A nanobody against a LytTR family transcriptional regulator

The starting design was a nanobody modelled against a LytTR family transcriptional regulator from a Chitinophagaceae bacterium. Every structure here was computed, and every effect on binding comes from calculation rather than experiment.

Target sequence: MQWKEGKEEVRIAHPTDFYPKKMILKQGTRNYLLDTKDIVYCYSQNKVVYIVDANNQKYISDKSLLRLETELDPRSFFKANRTQIINFNFIRSFVTHERSKMKVEMKALAKDQTILISQTRVNAFRQWLYQQL

Starting nanobody: QVQLQESGGGLVQAGGSLRLSCTYSGQTDGTVPMGWFRQAPGKERETVATIATSNGGAQYADAVKGRFTISRDNAKDTVYLEMNSLKPEDTAVYYCASIIYEGGRYYADNWGQGTQVTVSS

Predicted complex (target, then binder):
Amino acid sequence: MQWKEGKEEVRIAHPTDFYPKKMILKQGTRNYLLDTKDIVYCYSQNKVVYIVDANNQKYISDKSLLRLETELDPRSFFKANRTQIINFNFIRSFVTHERSKMKVEMKALAKDQTILISQTRVNAFRQWLYQQL
Amino acid sequence: QVQLQESGGGLVQAGGSLRLSCTYSGQTDGTVPMGWFRQAPGKERETVATIATSNGGAQYADAVKGRFTISRDNAKDTVYLEMNSLKPEDTAVYYCASIIYEGGRYYADNWGQGTQVTVSS
């Protein structure tokens, strides 16, 4: 039967106020206060989650990627794949890559991170991107 | 996999108060945005109030501002709707749902079974 998952579209009257504009990252006794608009991307590597800001500062996150995905404003942030979340406002360019994947270049990217949109996510990425324009 | 169960509905006189609860389960990590919705007989389901993740804000339909308060207690996996100064127009089945963003749009999903609120004059 039905496989439409019972979703109903809803209108959020004030989307900019719906998500937190700041977050606190806790590392032992130290707390980092970040404005979410300054987050360039988040990624998971070897079970550790990192957040990179617009000044190329890298933080170890006490929040999982799943939690970051739910706390960050989805109009600005997109989960590119299982290990990476990117911010629309810091995308420089994107290009088709092997087997209809997409490679994304970020404006303030640390050199060690390649951002790939998997083939199955490319249409969602295009829709998300053009909704911002 | 989120499963939701509403409770707290009932019959109340106009001007009275009720608190609805929505308990969620099946979630593995984090908190998600949630909402309360209602459907009166012969009408479409409408948004009543939404609440963001743990540090975000709440939003309300104009018809309930100042009378209803949405809140959450993540330690109990529960979202509440405190309804004060109830009016006969508030009579409806009240549902909770999680809110997801997909394809540039917001959707309510993982609907509970609903709880009836009846406000008599």

Residues are numbered sequentially along each chain, not by an antibody scheme. CDR3 lay along a charged target loop, making backbone hydrogen bonds to its Glu8 and Val10, while binder Arg45, Glu102 and Arg105 formed salt bridges with target Glu8, Lys7 and Glu9, respectively. All three CDRs gathered around target Phe18, and CDR1 also reached the helix bearing target Leu66 and Thr70. Each variant was built on the working design, the best so far, and its substitutions were kept only if they improved on it.

The variant with glycine 57 to tyrosine in CDR2 and arginine 105 to tyrosine in CDR3 had about the same predicted affinity as the start. Tyr105 still lay against target Glu9 but could not form the salt bridge, while Tyr57 turned a glancing contact with target Asp17 into packing. Either the bridge mattered little or the changes offset each other.

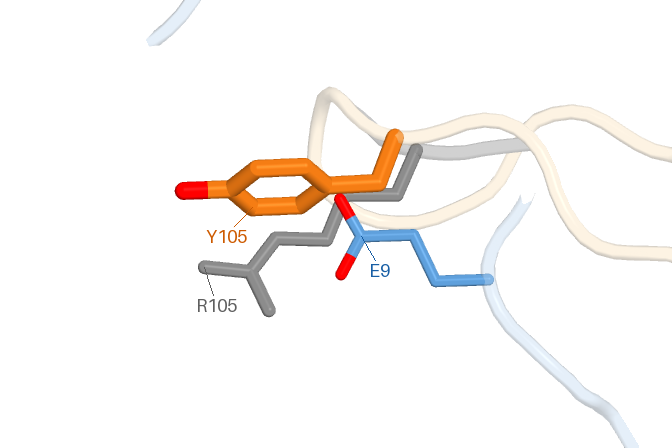
Arginine 105 to tyrosine beside target Glu9, with the old side chain gray, the new one orange and target residues blue. Dashes in these pictures mark polar contacts in a single prediction; the description keeps to bonds found in a majority of the models.

With glutamine 59 to asparagine in CDR2 and isoleucine 100 to tryptophan in CDR3, the binder was predicted to underperform the working design. No reliable pose emerged. Gln59 had hydrogen-bonded to the backbone of target Ala13 and His14, which a shorter amide might not reach, but a bulky ring where Ile100 had met target Lys7 could also have been responsible.

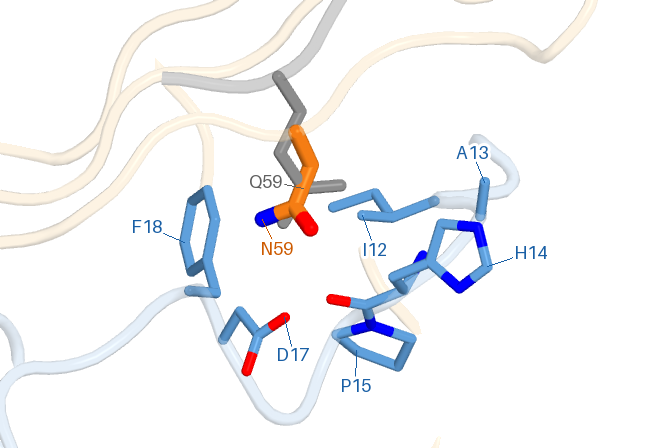
Glutamine 59 to asparagine near target Ala13 and His14.

Changing threonine 28 to valine in CDR1, glutamine 59 to isoleucine and tyrosine 106 to arginine in CDR3 greatly reduced predicted binding, again leaving the pose uncertain. Thr28 had only grazed the target. The likelier culprits were the loss of Gln59's hydrogen-bonding amide and a charge replacing the ring that had rested on target Ile12.

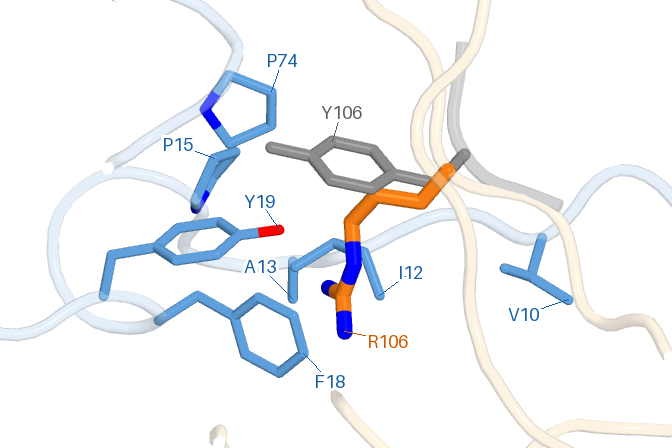
Tyrosine 106 to arginine, overlaid on the earlier pose, near target Val10, Ile12 and Phe18.

The variant with proline 33 to alanine in CDR1 had much higher predicted affinity and became the working design. Pro33 had touched target Phe18 and Tyr19; alanine kept only Phe18. However, binder Val32 now reached that ring too, and Ser54 bonded to its backbone and packed on target Pro20. Although a few contacts disappeared elsewhere, removing the rigid proline probably let the loops settle more closely around Phe18.

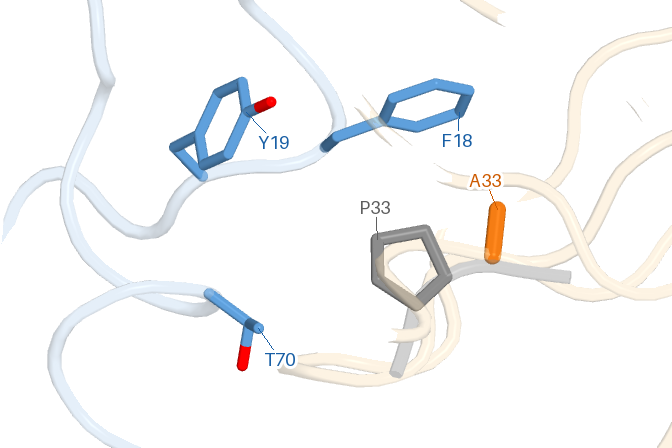
Proline 33 to alanine beside target Phe18 and Tyr19.

With asparagine 55 to threonine and glycine 57 to alanine in CDR2, the binder was expected to outbind the working design, and both were carried forward. Neither original residue had engaged much. Thr55 hydrogen-bonded to the backbone of target Asp17 and packed against target Tyr19 and Pro20, plausibly a good use of its hydroxyl and methyl groups, while Ala57 rested on Asp17.

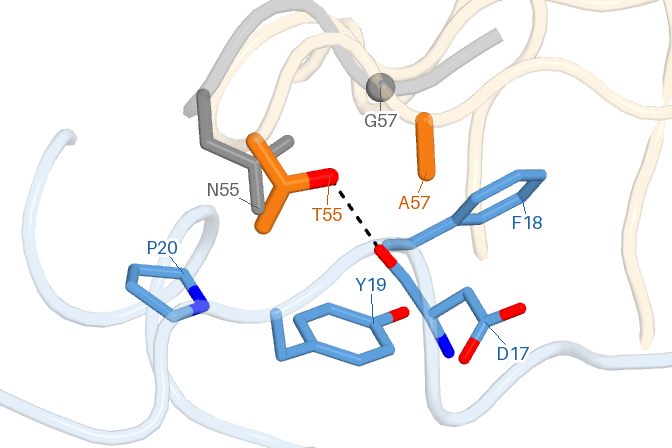
Asparagine 55 to threonine and glycine 57 to alanine along target Asp17 to Pro20.

Changing arginine 105 to lysine left predicted binding about the same. Lysine retained the positive charge, and with it both the packing and the salt bridge at target Glu9.

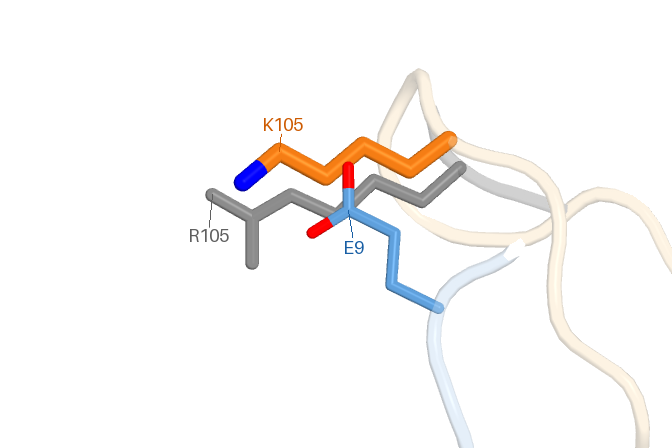
Arginine 105 to lysine beside target Glu9.

The threonine 55 to isoleucine variant had lower predicted affinity. Isoleucine kept the packing on target Tyr19 and Pro20 and added Phe18, but had no hydroxyl for the backbone of target Asp17, and binder Ala57 lost that residue too. This single substitution suggested that the hydrogen bond was worth more than extra hydrophobic surface.

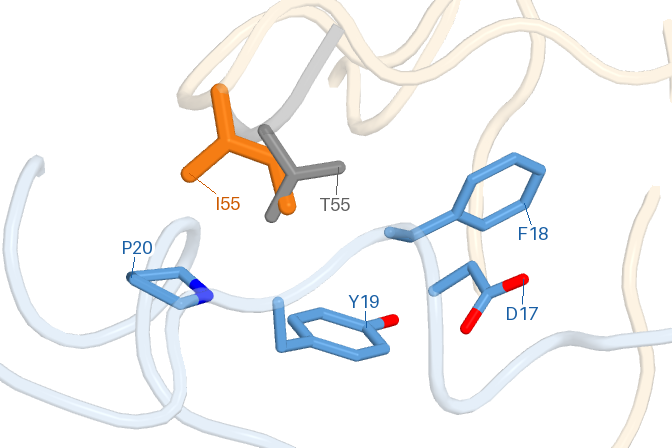
Threonine 55 to isoleucine near target Asp17, Phe18, Tyr19 and Pro20.

With alanine 52 to valine in CDR2 and glutamine 59 to leucine, the binder fell far behind in the prediction and had no dependable pose. Ala52 had sat against target Phe18, perhaps with no room for branching, and leucine could not replace Gln59's bonds to the target backbone.

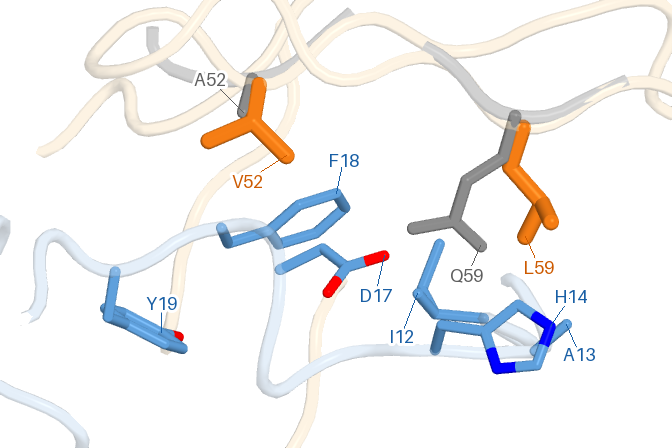
Glutamine 59 to leucine and alanine 52 to valine, overlaid on the earlier pose, near target Ala13, His14 and Phe18.

Changing threonine 31 to histidine and alanine 33 to valine in CDR1 sharply reduced computed binding. Thr31 had skimmed target Thr70, and histidine found no steady partner. Val33 still touched target Phe18, but binder Val32 and Tyr106 lost that ring, as though the added bulk had displaced them.

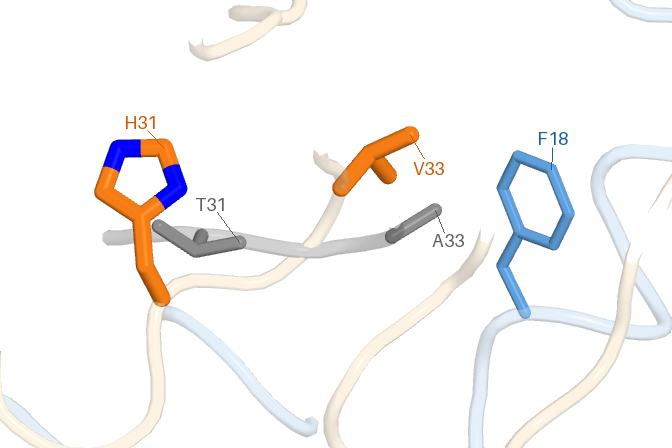
Alanine 33 to valine and threonine 31 to histidine, with target Phe18.

The variant with valine 32 to phenylalanine and alanine 33 to isoleucine had lower predicted affinity. Phe32 lay on target Thr70 and Glu71 instead of Phe18. Ile33 kept its contact with target Phe18 and binder Thr50 and Ala57 gained one, but Tyr106 again lost it. Crowding at position 33 would fit both results, though neither enlargement was tested alone.

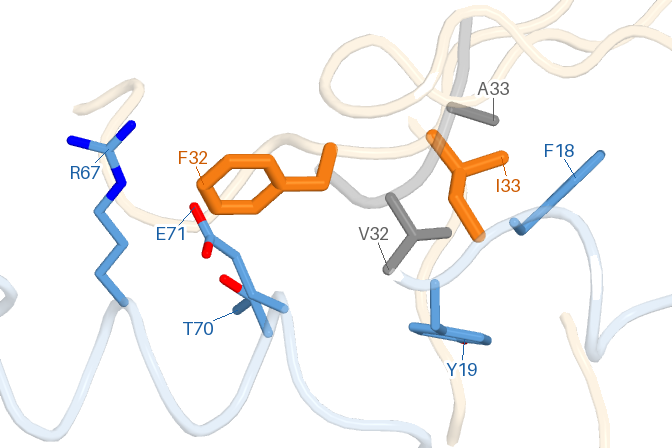
Valine 32 to phenylalanine and alanine 33 to isoleucine near target Phe18, Thr70 and Glu71.

With serine 54 to arginine in CDR2, the binder was predicted to underperform the working design. Arginine kept serine's packing on target Pro20 and Glu71, and added a salt bridge to Glu71 and a hydrogen bond to target Thr70. But it also approached the positive target Arg67, and binder Gly30 and Gln59 each lost a hydrogen bond. Repulsion and displacement presumably outweighed the gains.

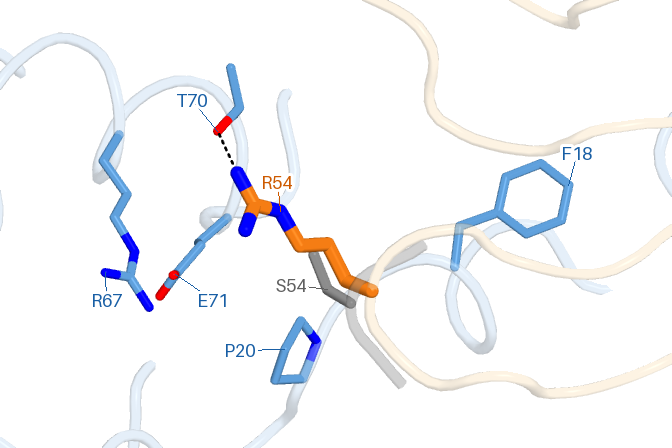
Serine 54 to arginine among target Pro20, Arg67, Thr70 and Glu71.

Changing threonine 50 to tyrosine in CDR2 and tyrosine 106 to phenylalanine weakened predicted binding. Tyr50 packed on target Ile12 and Phe18, which threonine had only brushed, and bonded to the backbone of target Ala13, while binder Gln59 lost both its bonds to the target backbone. Phe106 preserved the ring's packing but dropped the hydrogen bond to target Tyr19. Either polar loss could explain the decline.

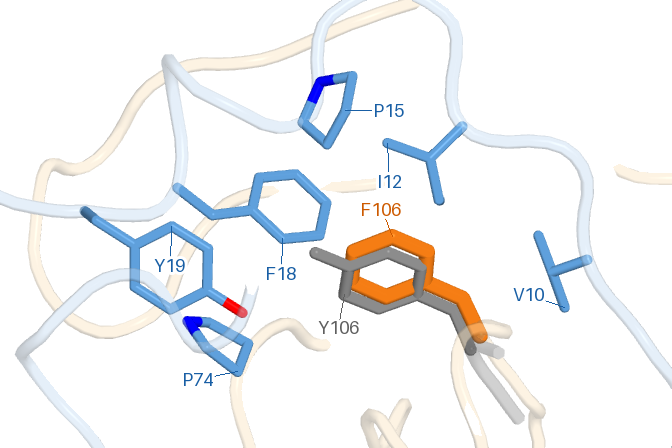
Tyrosine 106 to phenylalanine near target Ile12, Pro15, Phe18 and Tyr19.

The variant with threonine 28 to alanine, alanine 52 to isoleucine and tyrosine 106 to isoleucine had far lower predicted affinity and could not be placed with confidence. Thr28 had lacked a stable contact, so suspicion fell on added bulk against target Phe18 and on losing Tyr106's broad contact with target Ile12, Pro15, Phe18 and Tyr19.

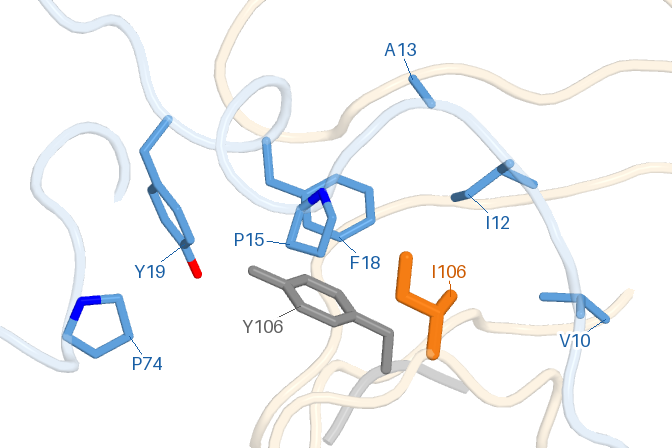
Tyrosine 106 to isoleucine near target Ile12, Pro15, Phe18 and Tyr19.

With alanine 57 to arginine and tyrosine 107 to asparagine in CDR3, the binder roughly matched the working design in the model. Arg57 added a salt bridge to target Asp17, whereas Asn107 gave up most of tyrosine's packing along target Lys7, Glu8 and Glu9. Gain and loss may have cancelled.

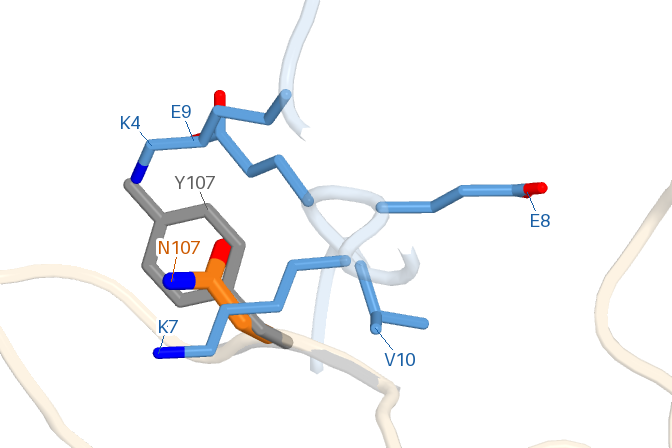
Tyrosine 107 to asparagine beside target Lys7, Glu8 and Glu9.

Changing glutamate 102 to isoleucine, arginine 105 to leucine and tyrosine 107 to phenylalanine, all in CDR3, roughly maintained predicted binding. Salt bridges to target Lys7 and Glu9 gave way to packing alone, and Phe107 kept tyrosine's contacts while adding target Lys4. Binder Asp109 took over the bridge to Lys7. The long charged side chains of this loop apparently accepted nonpolar neighbors too.

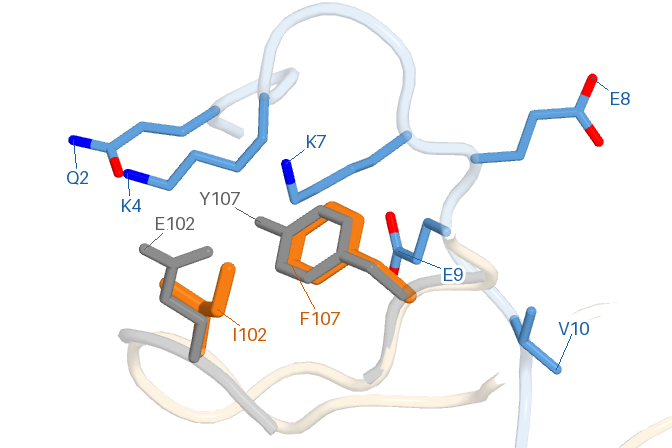
Tyrosine 107 to phenylalanine and glutamate 102 to isoleucine near target Lys4, Lys7, Glu8 and Glu9.

The variant with glycine 30 to arginine in CDR1, plus serine 54 to alanine and glycine 56 to asparagine in CDR2, had higher predicted affinity and became the working design. Position 30 exchanged a backbone hydrogen bond to target Thr70 for packing on target Leu66. Meanwhile the backbone of binder Thr28 and Asp29 bonded to target Arg67, and that of Asp29 also to Thr70. Ala54 kept serine's packing, and Asn56, like the glycine, had no lasting contact. Better seating of CDR1 seemed likely, but no single substitution could take the credit.

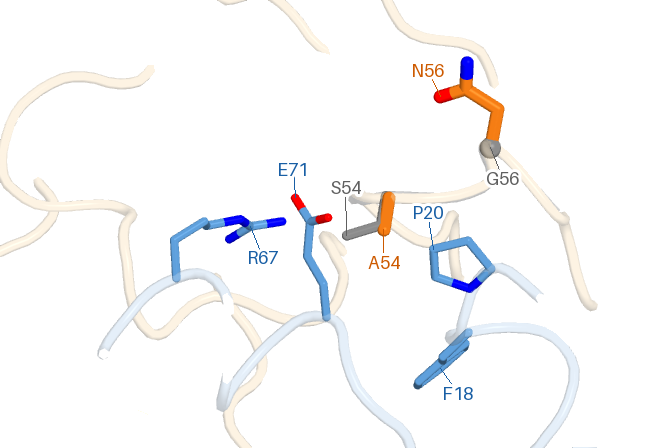
Serine 54 to alanine and glycine 56 to asparagine near target Pro20, Arg67 and Glu71.

With threonine 28 to valine, tyrosine 106 to valine and tyrosine 107 to threonine, the binder was predicted to fall well short of the working design. Val106 kept the backbone bond to target Val10 but lost target Ile12 and Tyr19, and Thr107 retained only target Glu8. Val28 no longer bonded to target Arg67, and other CDR1 contacts with that helix disappeared. Both ends of the interface seemed to have loosened.

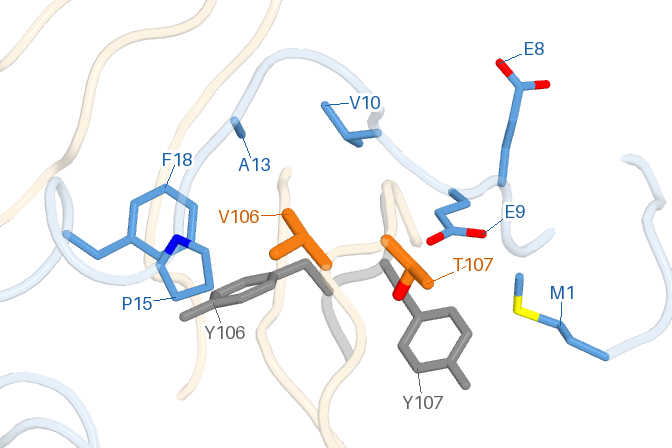
Tyrosine 106 to valine and tyrosine 107 to threonine near target Glu8, Val10, Pro15 and Phe18.

The best design overall therefore carried Arg30, Ala33, Ala54, Thr55, Asn56 and Ala57. It had a confidently modelled interface and far better predicted binding than the start.

Final nanobody: QVQLQESGGGLVQAGGSLRLSCTYSGQTDRTVAMGWFRQAPGKERETVATIATATNAAQYADAVKGRFTISRDNAKDTVYLEMNSLKPEDTAVYYCASIIYEGGRYYADNWGQGTQVTVSS

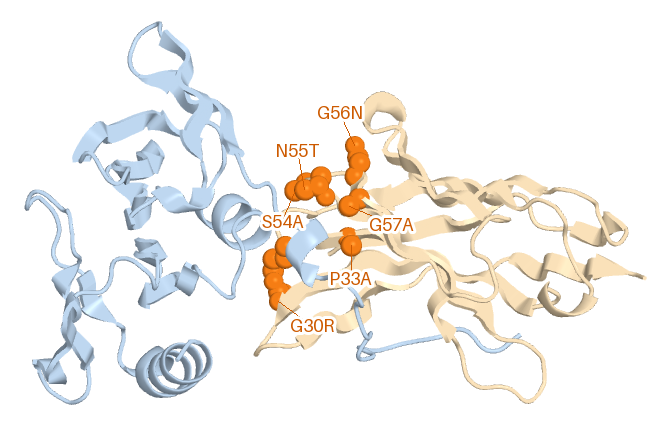
The final complex, with the target pale blue, the binder pale orange and side chains that differ from the start as orange spheres.

The predictions favored a close fit around target Phe18, with alanine at binder positions 33 and 52, and a threonine at 55 to reach the backbone of target Asp17. They also favored keeping binder Gln59 for the backbone of target Ala13 and His14, and Tyr106 for packing and its bond to target Tyr19. Every variant replacing Ala52, Gln59 or Tyr106 fared worse, although always with other substitutions present. Backbone hydrogen bonds held CDR3 to target Glu8 and Val10, and CDR1 to target Arg67 and Thr70, while binder positions 57 and 105 accepted varied chemistry. The changes to avoid appeared to be bulk at 33 or 52, a purely hydrophobic residue at 55, and arginine at 54, close to target Arg67.